# Minibinder against a PD(D/E)XK endonuclease domain-containing protein

Target: MDINHRGCLAEYSFASECMKRGIEVSFPLLDSSTYDCIVDYKGKLLKIQVKSTGKVPQENRSTVHVTFHGHYPIDKVDYFAIYVDLYEGFFIFPNNGKQTAIRLSRGNVNSKYYNNYSFTDN

Starting design: MSLKDFLKLFENFKGEGFKHLVLNPRVILKQYRKLKKEGKLDPEAEKKAKEFKKEFEKEKKKYRKKHGNIISAKELNKMGEKVLKKIFK

Every structure here was modelled, and every verdict on binding came from a structure prediction model's own rating of the interface; nothing was tested in the lab.

## Trial 1

Three mutations were made to the starting design, the first current lead: Gly17 to Ile, Arg26 to Gln and Asn69 to Asp. Gly17, in a loop, had no steady target contact. Arg26, on helix 2, formed a salt bridge with the target's Glu11. Asn69, in a loop, shared a backbone-to-backbone hydrogen bond with the target's Leu29, while its side chain bonded to the backbone of Leu29 and Leu30.

The mutant outperformed the starting design in silico and became the current lead. Gln26 gave up the salt bridge but hydrogen-bonded to the target's Tyr12 and packed against it. Asp69 kept the backbone pairing and its packing on Leu30, but not the side-chain bonds. An uncharged polar side chain may simply suit Tyr12 better, though the three mutations were not separated.

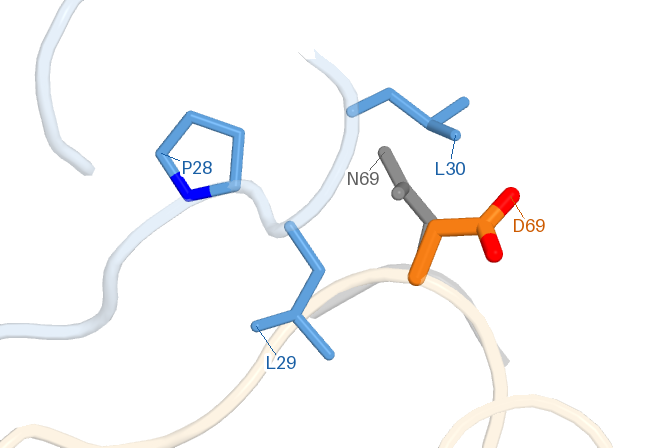
Asn69 to Asp near the target's Pro28, Leu29 and Leu30, with the old side chain in gray, the new one in orange and the target's residues in blue. Here and below, any dashes link polar atoms that lie close in one sampled model; only those that persist from model to model count as bonds in the text.

## Trial 2

Lys30 to Trp and Ile71 to Pro came next. Lys30, on helix 2, made a salt bridge with the target's Glu11, hydrogen-bonded to the backbone of Cys8, and packed on Cys8 and Tyr12. Ile71, on the binder's short strand, paired backbone to backbone with the target's Phe27 and packed on Leu29.

The modelled interface deteriorated sharply, and the lead stayed in place. The model found no pose it could trust, so no new contacts can be described. Trp cannot replace the positive charge facing Glu11, and Pro lacks the backbone N–H that other residues can offer a strand partner; either could have contributed.

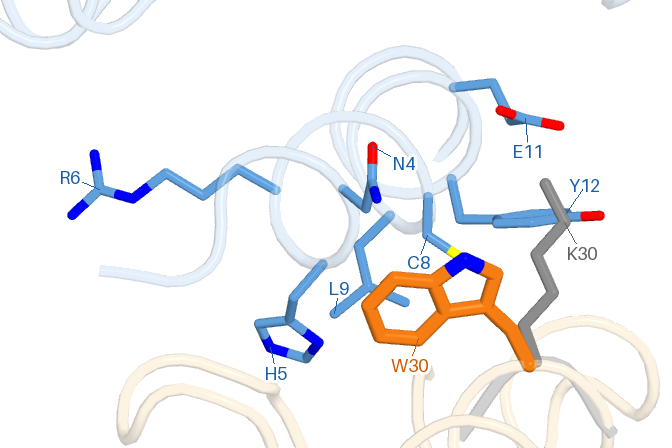
Lys30 to Trp, laid onto the earlier design's pose, with the target's Asn4, His5, Arg6, Cys8, Leu9, Glu11 and Tyr12.

## Trial 3

This trial combined Lys40 to Leu, Phe56 to Tyr and Ser72 to Pro. Neither Lys40, in a loop, nor Phe56, on helix 3, had a steady target contact. Ser72, at the strand beside Ile71, only grazed the target's Val25 and Ser26.

The mutant came out far behind in the prediction, so the lead was unchanged. Again the binder had no reliable placement. Proline's rigid backbone in the strand is a plausible culprit, but the trial did not isolate it.

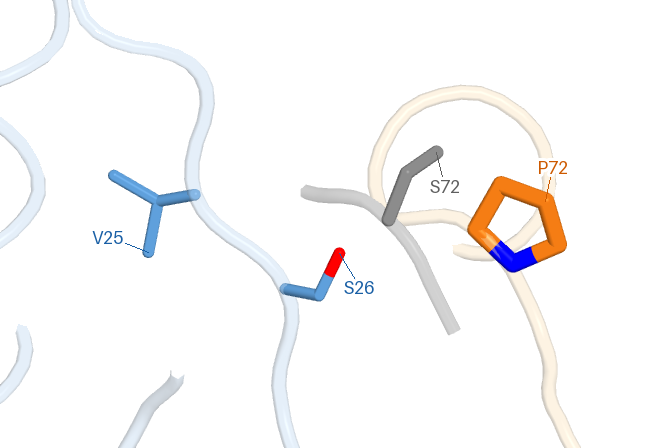
Ser72 to Pro, laid onto the earlier design's pose, with the target's Val25 and Ser26.

## Trial 4

Lys30 to Phe, Gln31 to Met and Ser72 to Pro were tried together. Lys30 still held Glu11 and Cys8 of the target, its neighbor Gln31 lightly brushed Leu9, and Ser72 skimmed Val25 and Ser26.

Predicted binding was much weaker, and the lead was kept. With no dependable pose, the new contacts are unknown. Phe, like Trp, is aromatic and uncharged, so it could not restore the salt bridge to Glu11; the proline was also present, and the effects cannot be divided.

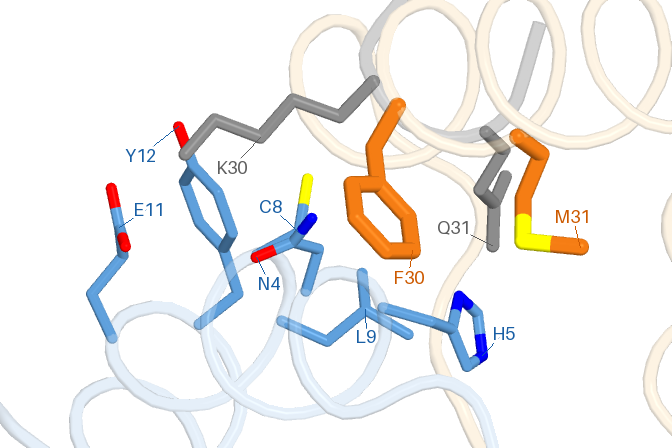
Lys30 to Phe and Gln31 to Met, laid onto the earlier design's pose, with the target's Asn4, His5, Cys8, Leu9, Glu11 and Tyr12.

## Trial 5

The mutations were Leu21 to Phe, Lys30 to Ala and Glu38 to Met. Leu21, in a loop, sat among the target's Tyr12, Ser16, Met19 and Phe27. Lys30 had the contacts already described. Glu38, on helix 2, lay near the target's Asp2, a charge of the same sign.

The mutant underperformed the lead in silico, and was not carried forward. Phe21 kept all of Leu21's contacts and added Ala15, and the binder's His20 gained packing on Ser16. Ala30, however, touched only Cys8, and Met38 had no steady contact. The lost charge pairing with Glu11 probably outweighed the extra packing.

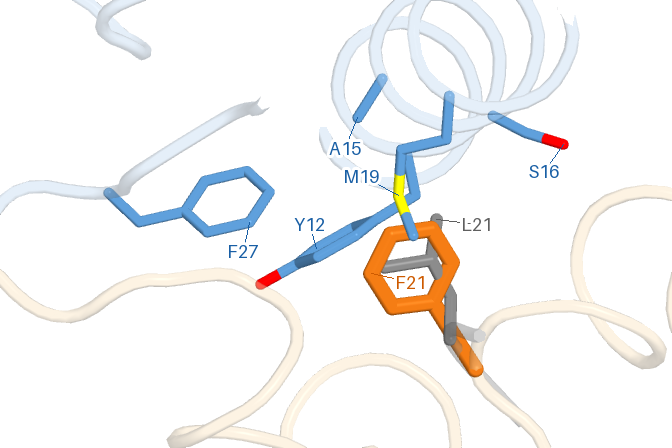
Leu21 to Phe, with the target's Tyr12, Ala15, Ser16, Met19 and Phe27.

## Trial 6

Lys30 to Tyr was paired with Asp69 to Gln. Lys30 bridged to the target's Glu11 and bonded to the backbone of Cys8; Asp69 paired with Leu29 through its backbone and packed on Leu30.

The result was a predicted loss, leaving the lead as it was. Gln69 reproduced both of Asp69's contacts, whereas Tyr30 retained only packing on Cys8. This points to position 30, where a neutral side chain again left Glu11 without its partner, although an effect of Gln69 cannot be excluded.

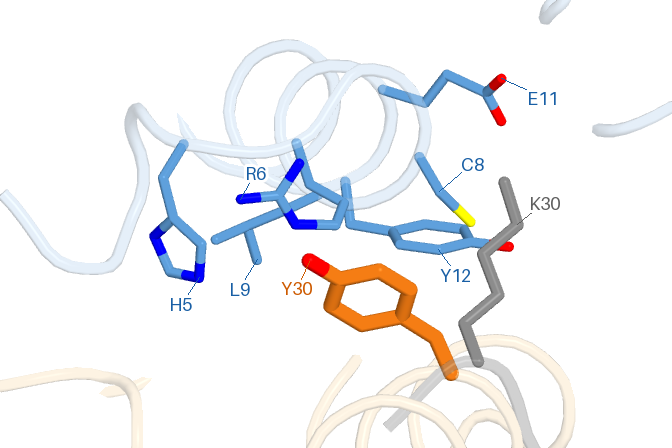
Lys30 to Tyr, with the target's His5, Arg6, Cys8, Leu9, Glu11 and Tyr12.

## Trial 7

Leu21 to Val and Ile71 to Ala both trimmed hydrophobic side chains. Leu21 packed on the target's Tyr12, Ser16, Met19 and Phe27; Ile71 packed on Leu29 and paired with the backbone of Phe27.

The pair fell far behind the lead in the prediction, and the lead stood. Val21 reached only Tyr12. Ala71 kept both the pairing and the Leu29 contact, while the binder's Phe13 lost Leu9. The smaller Val probably left a gap where Leu21 had been, but Ala71 may have added to the loss.

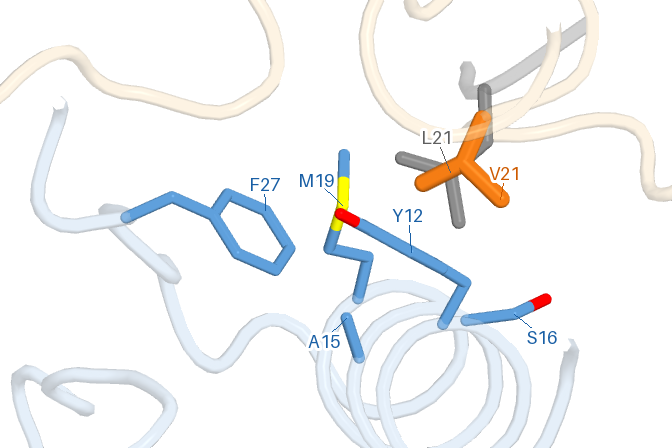
Leu21 to Val, with the target's Tyr12, Ala15, Ser16, Met19 and Phe27.

## Trial 8

Gln31 to Arg, Leu35 to Ala and Val83 to Leu were made together. Gln31 touched the target's Leu9 only lightly. Leu35, on helix 2, and Val83, on helix 4, had no steady target contact.

Predicted binding was stronger, and this design became the current lead. Arg31 met Leu9 as lightly as Gln31 had, and the other two positions still made no steady contact. Elsewhere, the binder's Lys14 packed on Met1, Phe18 gained a backbone hydrogen bond to Ser16, and Leu21 exchanged Tyr12 for Ala15. The mutated residues' own contacts do not explain the gain.

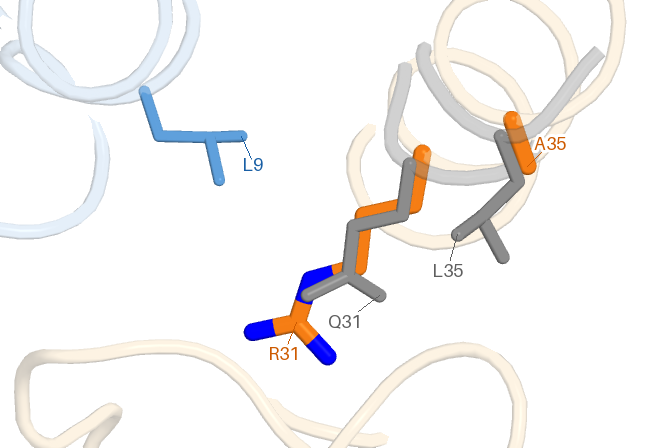
Gln31 to Arg and Leu35 to Ala, with the target's Leu9.

## Trial 9

Arg31 to Met was combined with Ala49 to Leu. Arg31 grazed the target's Leu9; Ala49, on helix 3, had no steady target contact.

The prediction put the mutant level with the lead, which was retained. Met31 still grazed Leu9, and Leu49 touched nothing steadily. Lys14 lost Met1, and Phe18 lost its backbone bond to Ser16 and its packing on Met19. Since the overall result hardly moved, a positive charge at position 31 does not look essential.

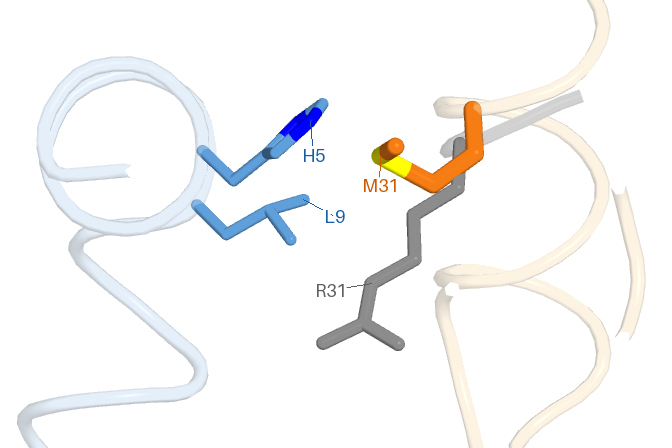
Arg31 to Met, with the target's His5 and Leu9.

## Trial 10

Three loop residues changed: Glu16 to Ser, Leu23 to Gly and Lys40 to Leu. Glu16 formed a salt bridge with the target's Lys20, while Leu23 and Lys40 had no steady target contact.

The mutant came out behind in the prediction, and the lead remained. None of the three new residues made a steady contact. Phe18 shifted to Leu9 and Tyr12, losing Met19 and its backbone bond to Ser16; His20 gained Lys20, and Lys14 lost Met1. The missing charge pair is one possible reason, but Gly23 could also have mattered by loosening the loop.

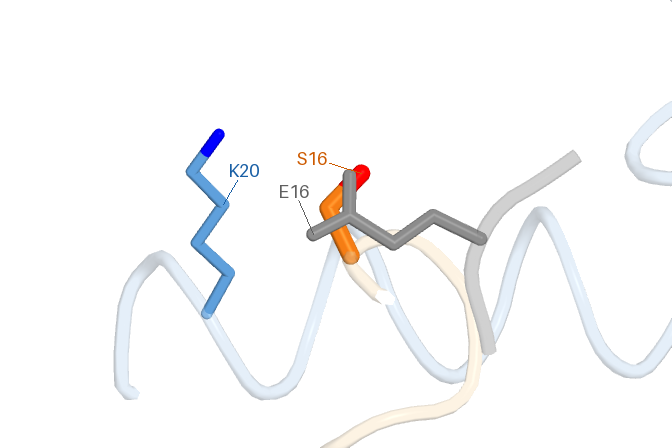
Glu16 to Ser, with the target's Lys20.

## Trial 11

Glu16 to Ser and Lys40 to Leu returned, this time with Ile87 to Val on helix 4. Glu16 again bridged to the target's Lys20; Lys40 and Ile87 lacked steady target contacts.

No clear difference from the lead was predicted, so the lead was kept. Ser16 lost the salt bridge, Leu40 and Val87 made no steady contact, and Lys14 lost Met1. The Glu16 bridge therefore seems dispensable in the model. That shifts suspicion in the previous trial toward Leu23 to Gly, without proving it.

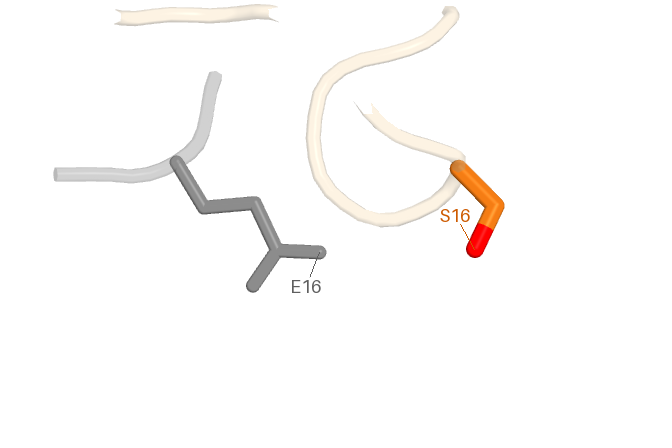
Glu16 to Ser, with the old binder laid onto the new pose and no target residue close enough to be drawn.

## Trial 12

The mutations were Lys14 to Glu, His20 to Asn and Lys60 to Glu. In the loop, Lys14 packed on the target's Met1 and His20 on Met19. Lys60, on helix 3, packed on Leu29.

The modelled interface deteriorated, and the lead did not change. Glu14 barely met Met1, Glu60 still packed on Leu29, and Asn20 gained a hydrogen bond to Ser16. Phe18 gained Ser13 but lost Met19, Lys20 and its backbone bond to Ser16; Leu21 regained Tyr12. Phe18's weaker hold may explain part of the loss, but no single mutation can be blamed.

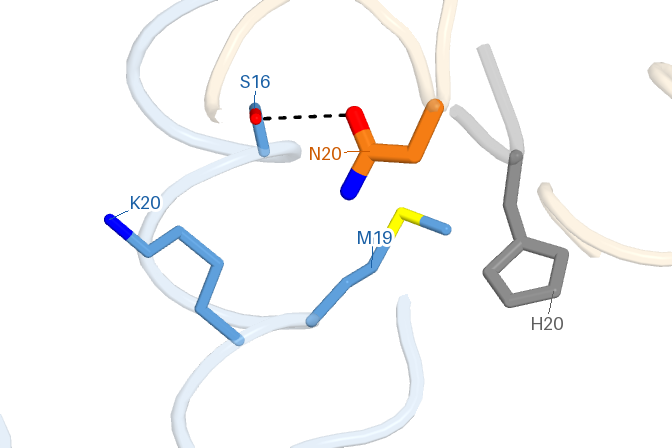
His20 to Asn, with the target's Ser16, Met19 and Lys20.

## Trial 13

Phe13 to Val and Lys14 to Gly altered neighboring loop residues. Phe13 no longer had a steady target contact in the lead, and Lys14 packed on the target's Met1.

The mutant outperformed the lead in silico and replaced it. Val13 packed on Ile3, and Gly14 formed a backbone-to-backbone hydrogen bond with that same residue, while His20 lost Met19. Smaller side chains may have let the loop sit closer to the target here, though the two changes were not tested apart.

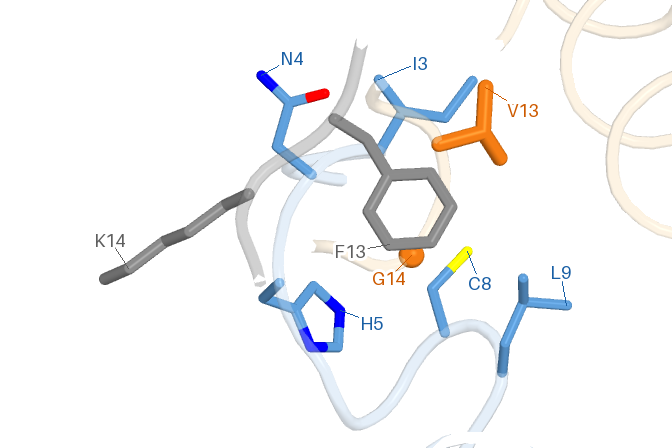
Phe13 to Val and Lys14 to Gly, with the old binder laid onto the new pose and the target's Ile3, Asn4, His5, Cys8 and Leu9.

## Trial 14

Val27 to Gln, Arg64 to Trp and Ile70 to Gly were made together. Val27, on helix 2, packed on the target's Tyr12. Arg64, on helix 3, lay against Leu29 and Leu30, and Ile70, on the strand, against Pro28, Tyr35 and Ile38.

A large predicted loss followed, and the lead was retained. No trustworthy pose emerged from which to read contacts. Gly70 has no side chain to fill the hydrophobic space Ile70 occupied, a likely contributor among three candidates.

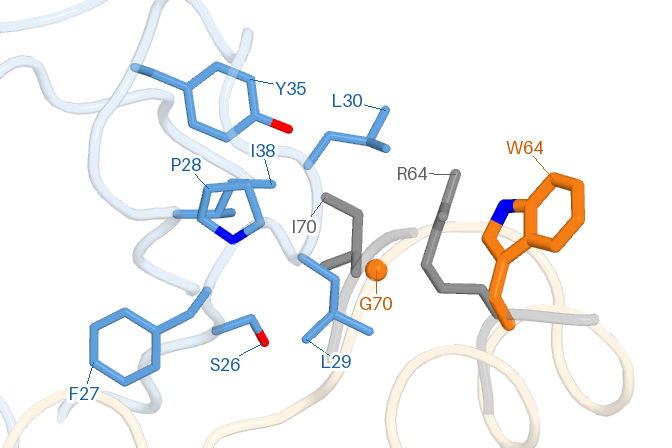
Arg64 to Trp and Ile70 to Gly, laid onto the earlier design's pose, with the target's Ser26, Phe27, Pro28, Leu29, Leu30, Tyr35 and Ile38.

## Trial 15

This set was Asn12 to Arg, Ile17 to Glu and Lys60 to Ala. Asn12, on helix 1, grazed the target's Ile3 and Asn4; Ile17 packed on Tyr12; Lys60 packed on Leu29.

Predicted binding was far weaker, and the lead stayed. Arg12 had no steady contact, and Ala60 still met Leu29. Glu17 lost Tyr12 but made a backbone hydrogen bond to Ser16. Phe18 moved to Leu9, Tyr12 and Ser13, giving up Ser16 and Met19. Replacing a hydrophobic residue with a charged one beside Tyr12 probably hurt, though the other changes may have too.

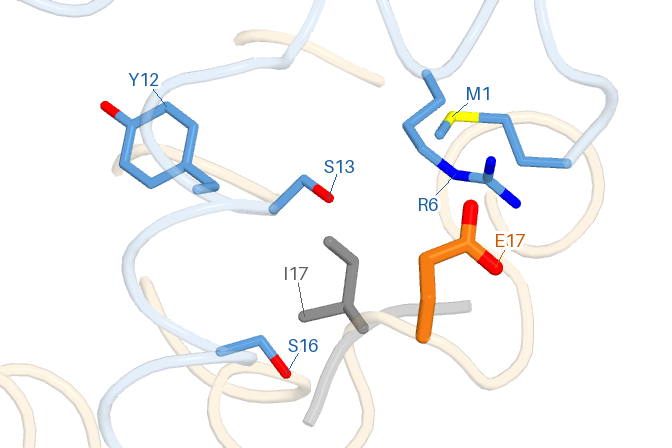
Ile17 to Glu, with the target's Met1, Arg6, Tyr12, Ser13 and Ser16.

## Trial 16

Gln26 to Arg restored the starting residue, alongside Lys60 to Tyr. Gln26 hydrogen-bonded to the target's Tyr12, packed on it, and bonded to the backbone of Pro28. Lys60 packed on Leu29.

The mutant trailed the lead by a wide margin in the prediction and was not adopted. Arg26 kept the Pro28 bond and packed on Tyr12 and Leu29, but lost the hydrogen bond to Tyr12. Tyr60 added a bond to the backbone of Leu29, and Lys74 gained Met19. Meanwhile, Ile70 lost Pro28 and Tyr35, and Leu76 lost Phe27. That loss of hydrophobic packing is the likeliest reason, whichever mutation caused it.

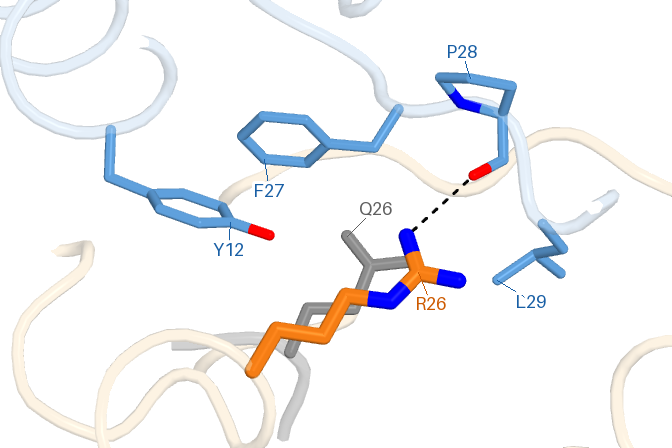
Gln26 to Arg, with the target's Tyr12, Phe27, Pro28 and Leu29.

## The best design

The overall best was the design from trial 13, predicted to bind far better than the starting design.

Final design: MSLKDFLKLFENVGGEIFKHLVLNPQVILKRYRKAKKEGKLDPEAEKKAKEFKKEFEKEKKKYRKKHGDIISAKELNKMGEKLLKKIFK

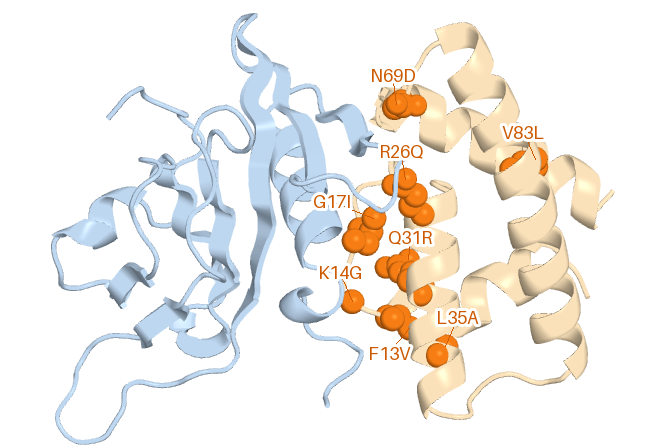
The whole final complex, with the target in pale blue, the binder in pale orange and the side chains that differ from the start as orange spheres.

## What this target wants from a binder

The predictions favor a hydrophobic core flanked by a few well-placed polar contacts. At position 70, Ile fills the space by Pro28, Tyr35 and Ile38. Ile71 pairs with the backbone of Phe27, and proline at 71 or 72 appeared only in designs that fared much worse. Leu suits position 21, among Ala15, Ser16, Met19 and Phe27; the groups containing Phe or Val there both lost ground.

Position 30 favors Lys, facing Glu11: Trp, Phe, Ala and Tyr all came in losing combinations. Gln at 26 is favored for Tyr12, since Arg was replaced in a gain and restored in a loss. Lys60 is best kept, although its replacements were never tested alone. At 17, hydrophobic Ile looks safer than Glu beside Tyr12.

In the loop, small residues at 13 and 14 are favored near Ile3. Position 31 seems tolerant, and the Glu16 salt bridge to Lys20 optional. The main things to avoid are proline in the strand, lost charge at 30 and gaps in the hydrophobic core.